# Reading a Binder Through Its Replacements: An Antibody Fv Against a Se/S Carrier Protein-Like Domain

The target is a putative Se/S carrier protein-like domain-containing protein from Alkaliphilus metalliredigens, and the chain shown may be only one domain of it. The binder is an antibody Fv, a VH paired with a VL.

Target: MSGGDQMYEKLIHQEYYLMVFHSKSYVVQLYQYLRRNYENKFDLISTPCRLKAGCSYSLRFYQLDDLNIIKNILAEQPQHFSTTKGVVYLSQRVNKRRTFTKIETI

Starting binder: VH: QVQLVQSGAEVRKPGASVTVSCKTSGYTSPPDIIVWVRQAPGQGLEWMGVINVNNLKAYFAQKFKGRVTLTRDTSTSTVFMELSSLRSDDTAIYYCARLTVFYGRGHLQIKIEFWGQGTLVTVSS VL: DIVMTQSPLSLPVTPGEAASISCRSSQSVLDSKGKNLLDWYLQKPGQSPQLLIYLASNRNTGVPHRFSGSGSGTEFTLKISRVEAEDVGVYYCMQTLGPSTFGQGTKVEIK

Folding the sequences together gives this model.
């Protein structure tokens, strides 16, 4: 990243949570639901290669309590978001490197 | 709607410190990014610094480095800006503002959209 | 620091006339993704600043269409197609490429 957009982007991306799902079609549908109902809480990114998710997508969010939104949707709407397991990571920059620490499996 | 409410006016002598609070109310989306800006009487706007409230990472304008401390109280959704070693030319209205983060066409975008009402800090002998 | 220079610093206008405000940066504010990291604010008398334009040319929510922004790199312009009495105040450009910096402000007033 270049100069000053690095400052705000680093500030925004210094630390976040990432939910990595096993099914990519499910993730896109869930993201569209989250975008309509919980604006600006979640975004959709390509799963980092280090997490070996292949060609898949992940949900990024910034407060761990917002994971409960995902958990509640999965519990209340299984027919729409079919049973899917996933792993939640905390992503941090430590000494110019990005680390991913497993927080929870759901 | 999102509102930022700041603490009341302060009067200080040179050499003292002052703390201005900024409380966010209404629905918010992370990340919670607060920018601090000041405006001396009859002067323009001056950017002071920025904090990510969720993890306390912060950047400061070089002019204020060493004199500005940004902290938070997450239970009250409040950010605090402390300015130390006050001088008479620190007399100003101090604003907090909240940054909105969004994605357009797959790219991170920001705008500094919501502003507090301002806090007058007067430094005089 | 990236220095932002506005002109004019004072702009008396007649209601219904067009107004144009220039902002020049000491270095390009174009980021690696082709975005111009330049915002415009209006501060009406006695009020907090309000965002008008972000990323050089995008109107913020609720901003009237008579406001438009243009430019790239180091040269930017805010135009008001037909100035209304409520447009009185001080206009600031601000860059977000580096630690943010404002221009000096342009005071728009009715003559």

Residues are numbered sequentially along each chain. The site of interest on the target centers on a helix, with Gly4, Asp5 and the run from Met7 to Gln14. Beside it lie strand residues Glu15, Tyr17, Leu90, Gln92, Arg93 and Val94, and loop residues Glu39, Asn40, Lys41, Tyr62, Gln63 and Asn95. It is a mixed surface: greasy Leu11 and Ile12 sit among charged and polar neighbors.

Every structure and every verdict on binding below is calculated by a model; nothing here has been measured. Each trial alters the parent sequence, meaning the best design so far, and a replacement is kept only if the prediction improves.

## Trial 1: VH Tyr103Glu

I wonder whether you can tell me if Tyr103Glu, in CDR-H3, makes this a weaker binder of the target? Not weaker, just equivalent, by prediction, so the starting binder remains the parent sequence. The model settles on no reliable placement for either version. With no dependable contacts at residue 103 before or after, the structures cannot say why an aromatic ring and a negative charge come out level.

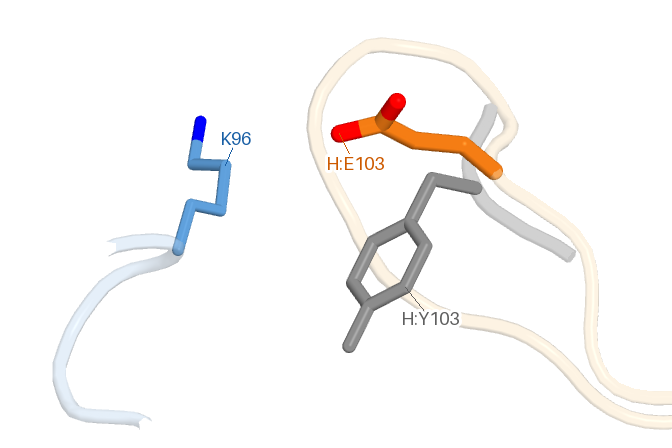
Close-up of VH Tyr103Glu with the old binder laid onto the new pose: old side chain gray, new one orange, target residue Lys96 blue. Here and below, any dashes link polar atoms that lie close in one sampled model; some don't hold up in repeat predictions, and the text doesn't count them.

## Trial 2: VH Asn55Ser

Does Asn55Ser, in CDR-H2, strengthen binding to the target? Yes, and by a large predicted margin, so Ser55 enters the parent sequence. Asn55 has no trustworthy placement to compare with, but Ser55 is modelled hydrogen bonding to the target's Gln14 and resting against it. A likely reason is that serine is small and still polar, which suits a close approach to a polar glutamine.

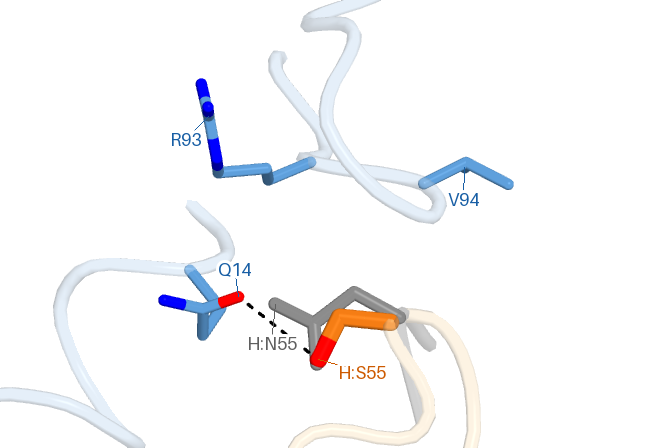
Close-up of VH Asn55Ser with the old binder laid onto the new pose, showing target residues Gln14, Arg93 and Val94.

## Trial 3: VH Lys57Val and Tyr103Asp

Can Lys57Val in CDR-H2 and Tyr103Asp in CDR-H3, made together, be regarded as beneficial for engaging the target? No, the pair is predicted to be inconsequential, and the parent sequence stays as it is.

Lys57 lies along the target's Leu11 and Gln14; Val57 keeps only Leu11. Tyr103 rests on Asn40 and Lys41 and hydrogen bonds to their backbone. Asp103 trades this for a salt bridge with Lys41, but also comes near the target's Asp66, a like charge. Elsewhere, VH Asp32 and Asn54 lose hydrogen bonds to Glu15, while Asn54 gains a backbone pairing with Asn95. Gains and losses may simply offset each other.

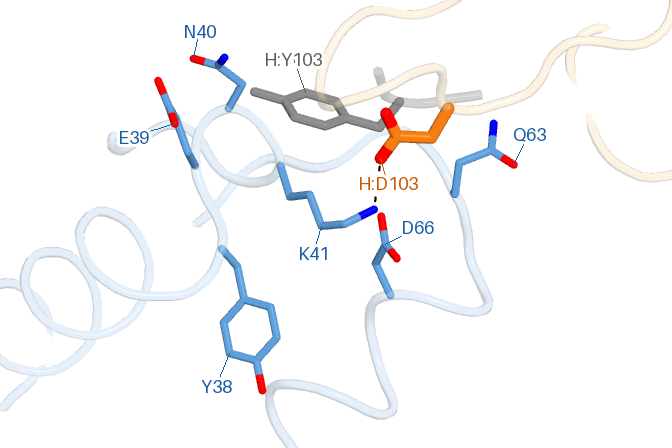
Close-up of VH Tyr103Asp, showing target residues Tyr38, Glu39, Asn40, Lys41, Gln63 and Asp66.

## Trial 4: VH Phe102Ile

What does Phe102Ile, in CDR-H3, do to binding? It is predicted to weaken it, so Phe102 stays in the parent sequence. Phe102 itself only grazes the target's Gln63, and Ile102 has no lasting contact at all. The larger changes are nearby: VH Tyr103 no longer rests on Asn40, VH Ile110 leaves Ile12, and VL Lys33 loses its salt bridge with Glu9. Perhaps the bulky aromatic ring helps hold its neighbors in place, a role that the smaller isoleucine fills less well.

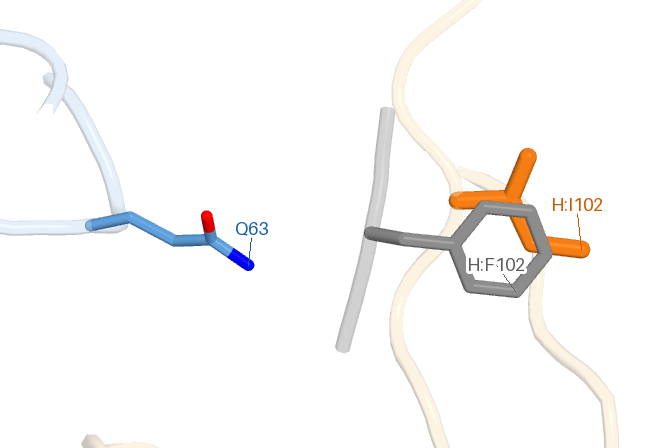
Close-up of VH Phe102Ile, showing target residue Gln63.

## Trial 5: VH Ser55Asn and Leu56Gly

Would you say that Ser55Asn and Leu56Gly, side by side in CDR-H2, make this a weaker binder? Yes, a weaker one, according to the prediction, and both are dropped. Ser55 gives up its hydrogen bond to the target's Gln14, and Asn55 merely brushes Gln14 and Glu15. Residue 56 has no steady contact in either form. The whole pose also shifts: VH Pro30 moves from Glu15 and Leu90 to Gln63, and VH Val50 picks up Tyr8. The bulkier asparagine may fit less closely against Gln14, but the trial cannot separate it from the glycine.

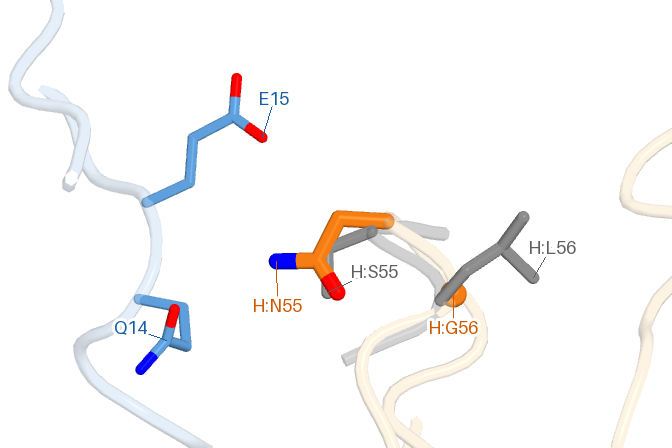
Close-up of VH Ser55Asn and Leu56Gly with the old binder laid onto the new pose, showing target residues Gln14 and Glu15.

## Trial 6: VH Asp32Asn and Lys57Leu

Do Asp32Asn in CDR-H1 and Lys57Leu in CDR-H2 together strengthen the binding? Yes, the pair is predicted to strengthen it, and both join the parent sequence.

Asp32 sits close to the target's Glu15, negative beside negative, although its backbone hydrogen bonds there. Asn32 drops the charge and that bond, keeping only a light touch. Lys57 lies on Leu11 and Gln14, and Leu57 covers Lys10 as well. VH Asn52 loses a hydrogen bond to Glu15, and Tyr103 loses its contact with Asn40. Relief of like charge and a greasier residue beside Leu11 are both plausible reasons, but the trial does not divide the credit.

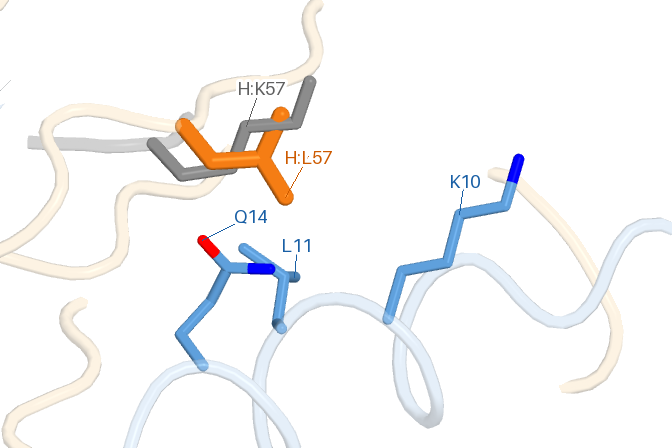
Close-up of VH Lys57Leu, showing target residues Lys10, Leu11 and Gln14.

## Trial 7: VH Ala58Ser, Arg105Gly and Gln109Asn

Can Ala58Ser in CDR-H2, with Arg105Gly and Gln109Asn in CDR-H3, be regarded as beneficial? Yes, the trio is predicted to be beneficial, and all three are carried forward in the parent sequence. Yet none of these residues has a steady contact with the target, before or after. The one recorded change is a loss, as VH Asn54 stops resting on Glu15. The contacts therefore do not explain the gain, and nothing shows which replacement matters.

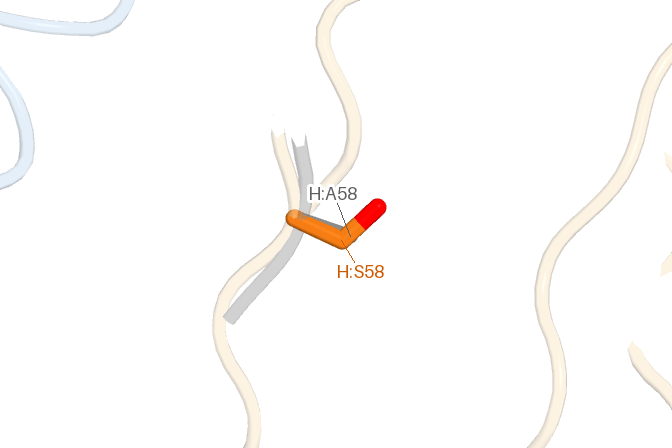
Close-up of VH Ala58Ser, with no target residue close enough to be drawn.

## Trial 8: VH Asn52Leu and VL Asp31Ser

What do Asn52Leu in CDR-H2 and Asp31Ser in CDR-L1 do to binding? Nothing notable; predicted binding holds steady, and the parent sequence keeps Asn52 and Asp31.

Asn52 hydrogen bonds to the backbone of the target's Leu11 and rests on Gln14. Leu52 keeps only the second contact. In VL, Ser31 removes a negative charge that sits near the target's Asp5. Around them, VH Ser55 loses its hydrogen bond to Gln14, while VH Arg72 gains one to Asn95. Leucine's bulk and the relieved charge could be making up for the lost hydrogen bonds.

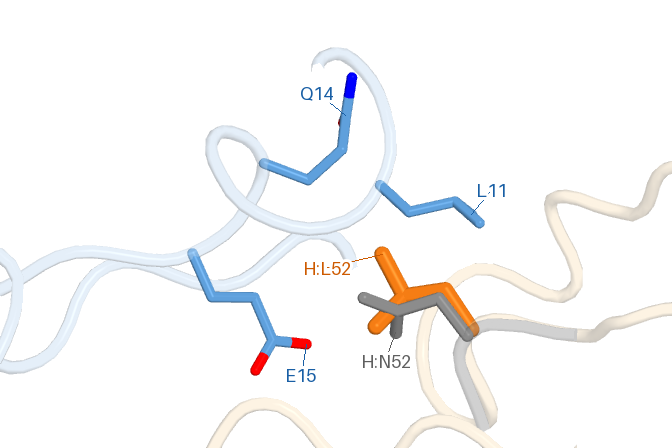
Close-up of VH Asn52Leu, showing target residues Leu11, Gln14 and Glu15.

## Trial 9: VH Asn54Glu and Ser55Glu

Can you tell me whether Asn54Glu and Ser55Glu, neighbors in CDR-H2, make a weaker binder? Yes, a far weaker one by prediction, so both are rejected. In the parent sequence, Ser55 hydrogen bonds to the target's Gln14, rests on Gln14 and Arg93, and pairs with Arg93 backbone to backbone. Asn54 lightly touches Glu15, Gln92, Arg93 and Val94. With the two glutamates, the model finds no pose it can trust. Adding two negative charges near Glu15 may be part of the problem, though Arg93 is also close and positive.

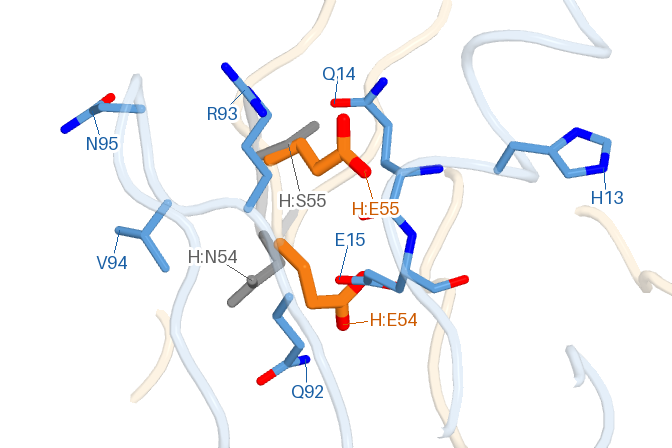
Close-up of VH Asn54Glu and Ser55Glu laid onto the earlier design's pose, showing target residues His13, Gln14, Glu15, Gln92, Arg93, Val94 and Asn95.

## Trial 10: VH Tyr103Gly and Gly106Lys, VL Leu97Tyr

Does the set of Tyr103Gly and Gly106Lys in CDR-H3 and Leu97Tyr in CDR-L3 strengthen binding? No, binding is predicted to get weaker, and the parent sequence is unchanged.

Some contacts look like gains. Lys106 forms a salt bridge with the target's Asp43, and the backbone of Gly103 hydrogen bonds to Gln63. Against that, Tyr103 no longer covers Lys41, and VL Tyr97 keeps the backbone pairing with Asp5 but not the side-chain packing. Losing the large Tyr103 side chain may cost more than the new charge pair returns, but three replacements together cannot settle it.

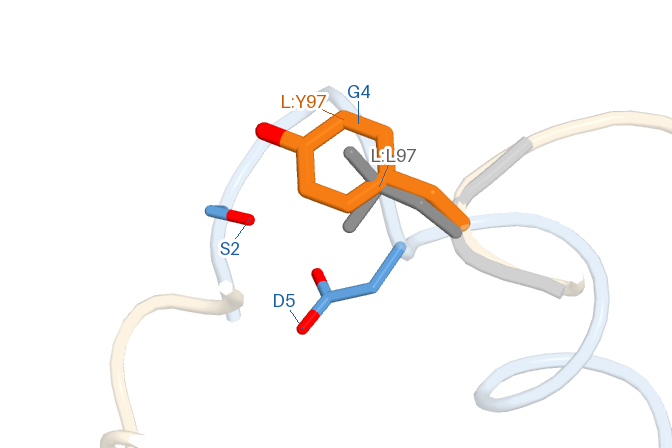
Close-up of VL Leu97Tyr, showing target residues Ser2, Gly4 and Asp5.

## Trial 11: VH Asn52Ser

Can Asn52Ser, in CDR-H2, be regarded as beneficial for engaging the target? No, it is predicted to be detrimental, and Asn52 stays. Ser52 still rests on the target's Gln14 but loses the hydrogen bond to the backbone of Leu11. New contacts from VH Pro30, Pro31 and Arg72 do not rescue it, and VL Leu97 no longer rests on Asp5. Serine is smaller than asparagine and probably reaches less far; leucine at this position also loses the bond, but keeps more bulk.

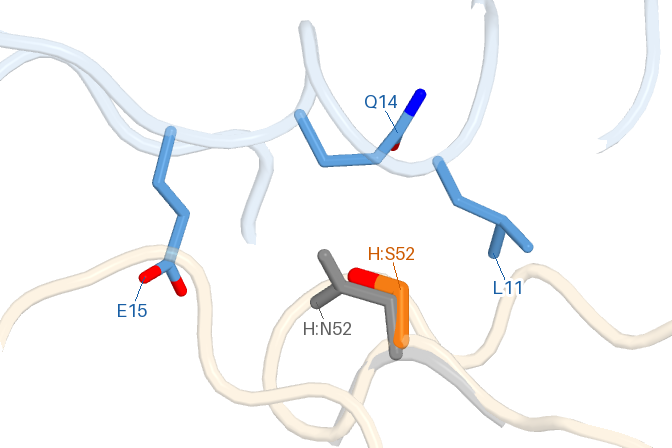
Close-up of VH Asn52Ser, showing target residues Leu11, Gln14 and Glu15.

## Trial 12: VH Asn32Leu

What does Asn32Leu, in CDR-H1, do to binding? Nothing notable is predicted; binding holds steady, and Asn32 remains in the parent sequence. Either side chain only skims the target's Glu15. Both are uncharged, so neither brings back the like-charge clash of the original aspartate, which fits the level result.

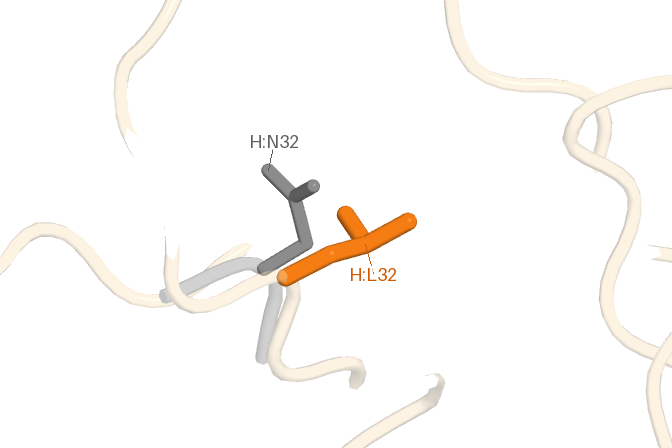
Close-up of VH Asn32Leu, with no target residue close enough to be drawn.

## Trial 13: VH Leu108Lys and VL Ser32Tyr

Might Leu108Lys in CDR-H3 and Ser32Tyr in CDR-L1 make this a weaker binder? Yes, far weaker, the model predicts, and the parent sequence keeps both originals.

Leu108 nestles among the target's Ile12, His13, Tyr62 and Gln63. Lys108 keeps the first three and adds a hydrogen bond to His13, yet the outcome is poor. In VL, Tyr32 brushes Glu9 where Ser32 brushes Asp5, and Leu97 loses its backbone pairing with Asp5. A positive charge is probably a poor match for a pocket lined partly by Ile12 and Tyr62, though the tyrosine may share the blame.

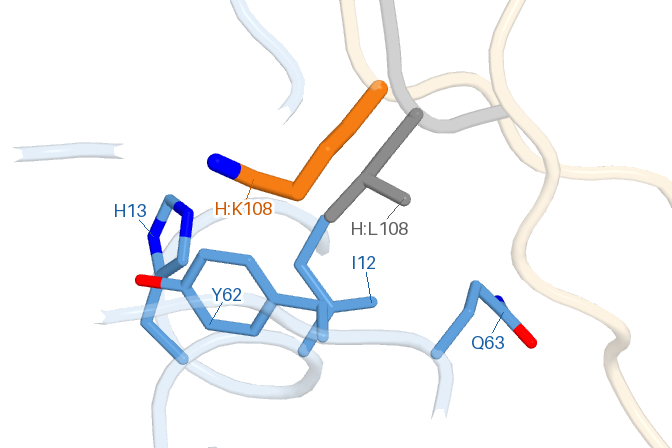
Close-up of VH Leu108Lys, showing target residues Ile12, His13, Tyr62 and Gln63.

## Trial 14: VH Pro30Leu and Leu57Glu

Do Pro30Leu in CDR-H1 and Leu57Glu in CDR-H2 strengthen binding? No, the pair is predicted to weaken it, and neither is kept.

Leu30 swaps the target's Leu90 for Tyr16 and Tyr17, and gains a backbone pairing with Tyr62. Glu57 hydrogen bonds to Gln14 but leaves Lys10. Meanwhile VH Ser55 loses its packing on Gln14 and both of its contacts with Arg93. Putting a charge where leucine covers Leu11 is a plausible cost, but the two replacements are not separated.

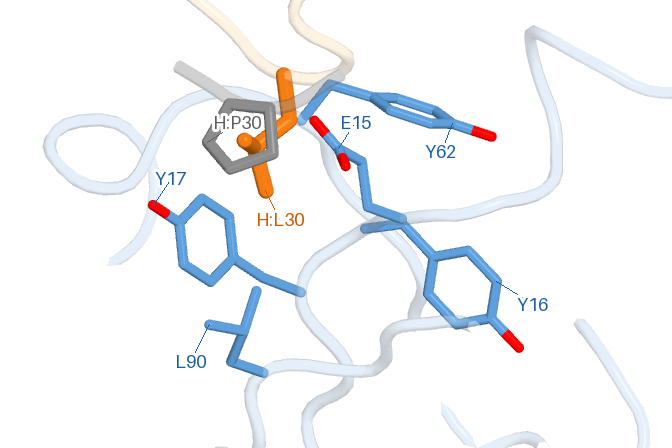
Close-up of VH Pro30Leu with the old binder laid onto the new pose, showing target residues Glu15, Tyr16, Tyr17, Tyr62 and Leu90.

## Trial 15: VH Pro31Trp and Ile110Val

Can Pro31Trp in CDR-H1 and Ile110Val in CDR-H3 be regarded as beneficial? No, together they are predicted to be detrimental, and the parent sequence stands. This one is a puzzle. Pro31 hardly meets the target, while Trp31 rests on Ile12, Glu15 and Tyr62 and hydrogen bonds to the backbone of Ile12. Val110 keeps Ile110's contacts with Tyr8 and Ile12. The contacts do not explain the loss.

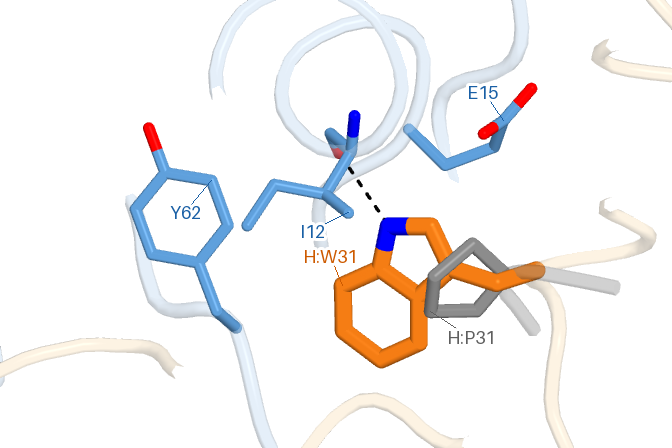
Close-up of VH Pro31Trp, showing target residues Ile12, Glu15 and Tyr62.

## The sequence that remains

The overall best is the parent sequence set in Trial 7. It carries Asp32Asn, Asn55Ser, Lys57Leu, Ala58Ser, Arg105Gly and Gln109Asn, all in VH. It is predicted to bind far better than the start, and its modelled interface earns moderate confidence.

Final binder: VH: QVQLVQSGAEVRKPGASVTVSCKTSGYTSPPNIIVWVRQAPGQGLEWMGVINVNSLLSYFAQKFKGRVTLTRDTSTSTVFMELSSLRSDDTAIYYCARLTVFYGGGHLNIKIEFWGQGTLVTVSS VL: DIVMTQSPLSLPVTPGEAASISCRSSQSVLDSKGKNLLDWYLQKPGQSPQLLIYLASNRNTGVPHRFSGSGSGTEFTLKISRVEAEDVGVYYCMQTLGPSTFGQGTKVEIK

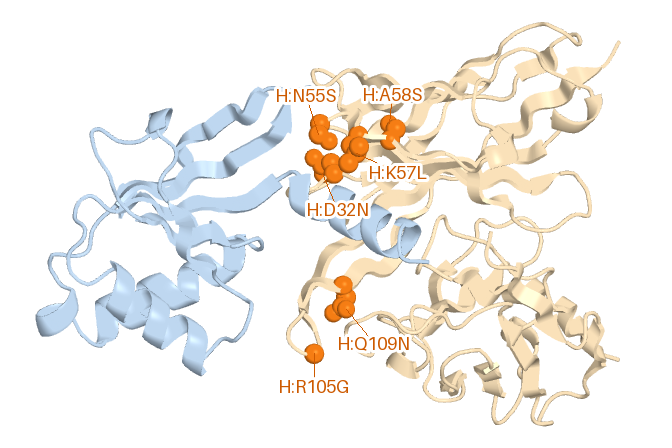
The whole final complex, with the target in pale blue, the binder in pale orange, and the side chains that differ from the start as orange spheres.

## What this target wants from a binder

The predictions favor a small polar residue at VH 55, facing Gln14 and Arg93. Serine there brings the one large gain seen from a single replacement, while asparagine and glutamate do worse, each alongside another change. At VH 52, asparagine is favored over serine; leucine comes out level, but only in company with a VL change.

Over Leu11, the predictions favor a greasy residue at VH 57: leucine arrives with a gain and glutamate with a loss, both in pairs. Near Ile12 and Tyr62, VH 108 seems to want leucine rather than lysine, again with a partner change in play. Phe102 is worth keeping even though it hardly meets the target, since isoleucine alone weakens predicted binding.

Next to Glu15, an uncharged VH 32 looks sensible, and asparagine and leucine serve equally. At VH 103, tyrosine is a safe choice over Lys41: acids bring no gain, and glycine appears only in a losing set. In VL, Lys33 pairs with Glu9 and Leu97 meets Asp5, contacts worth preserving.

What to avoid, then, is negative charge around VH 54 and 55, and charge in the greasy patches. Be wary, too, of counting contacts: Trp31 and Lys106 both add them in designs predicted to be weaker.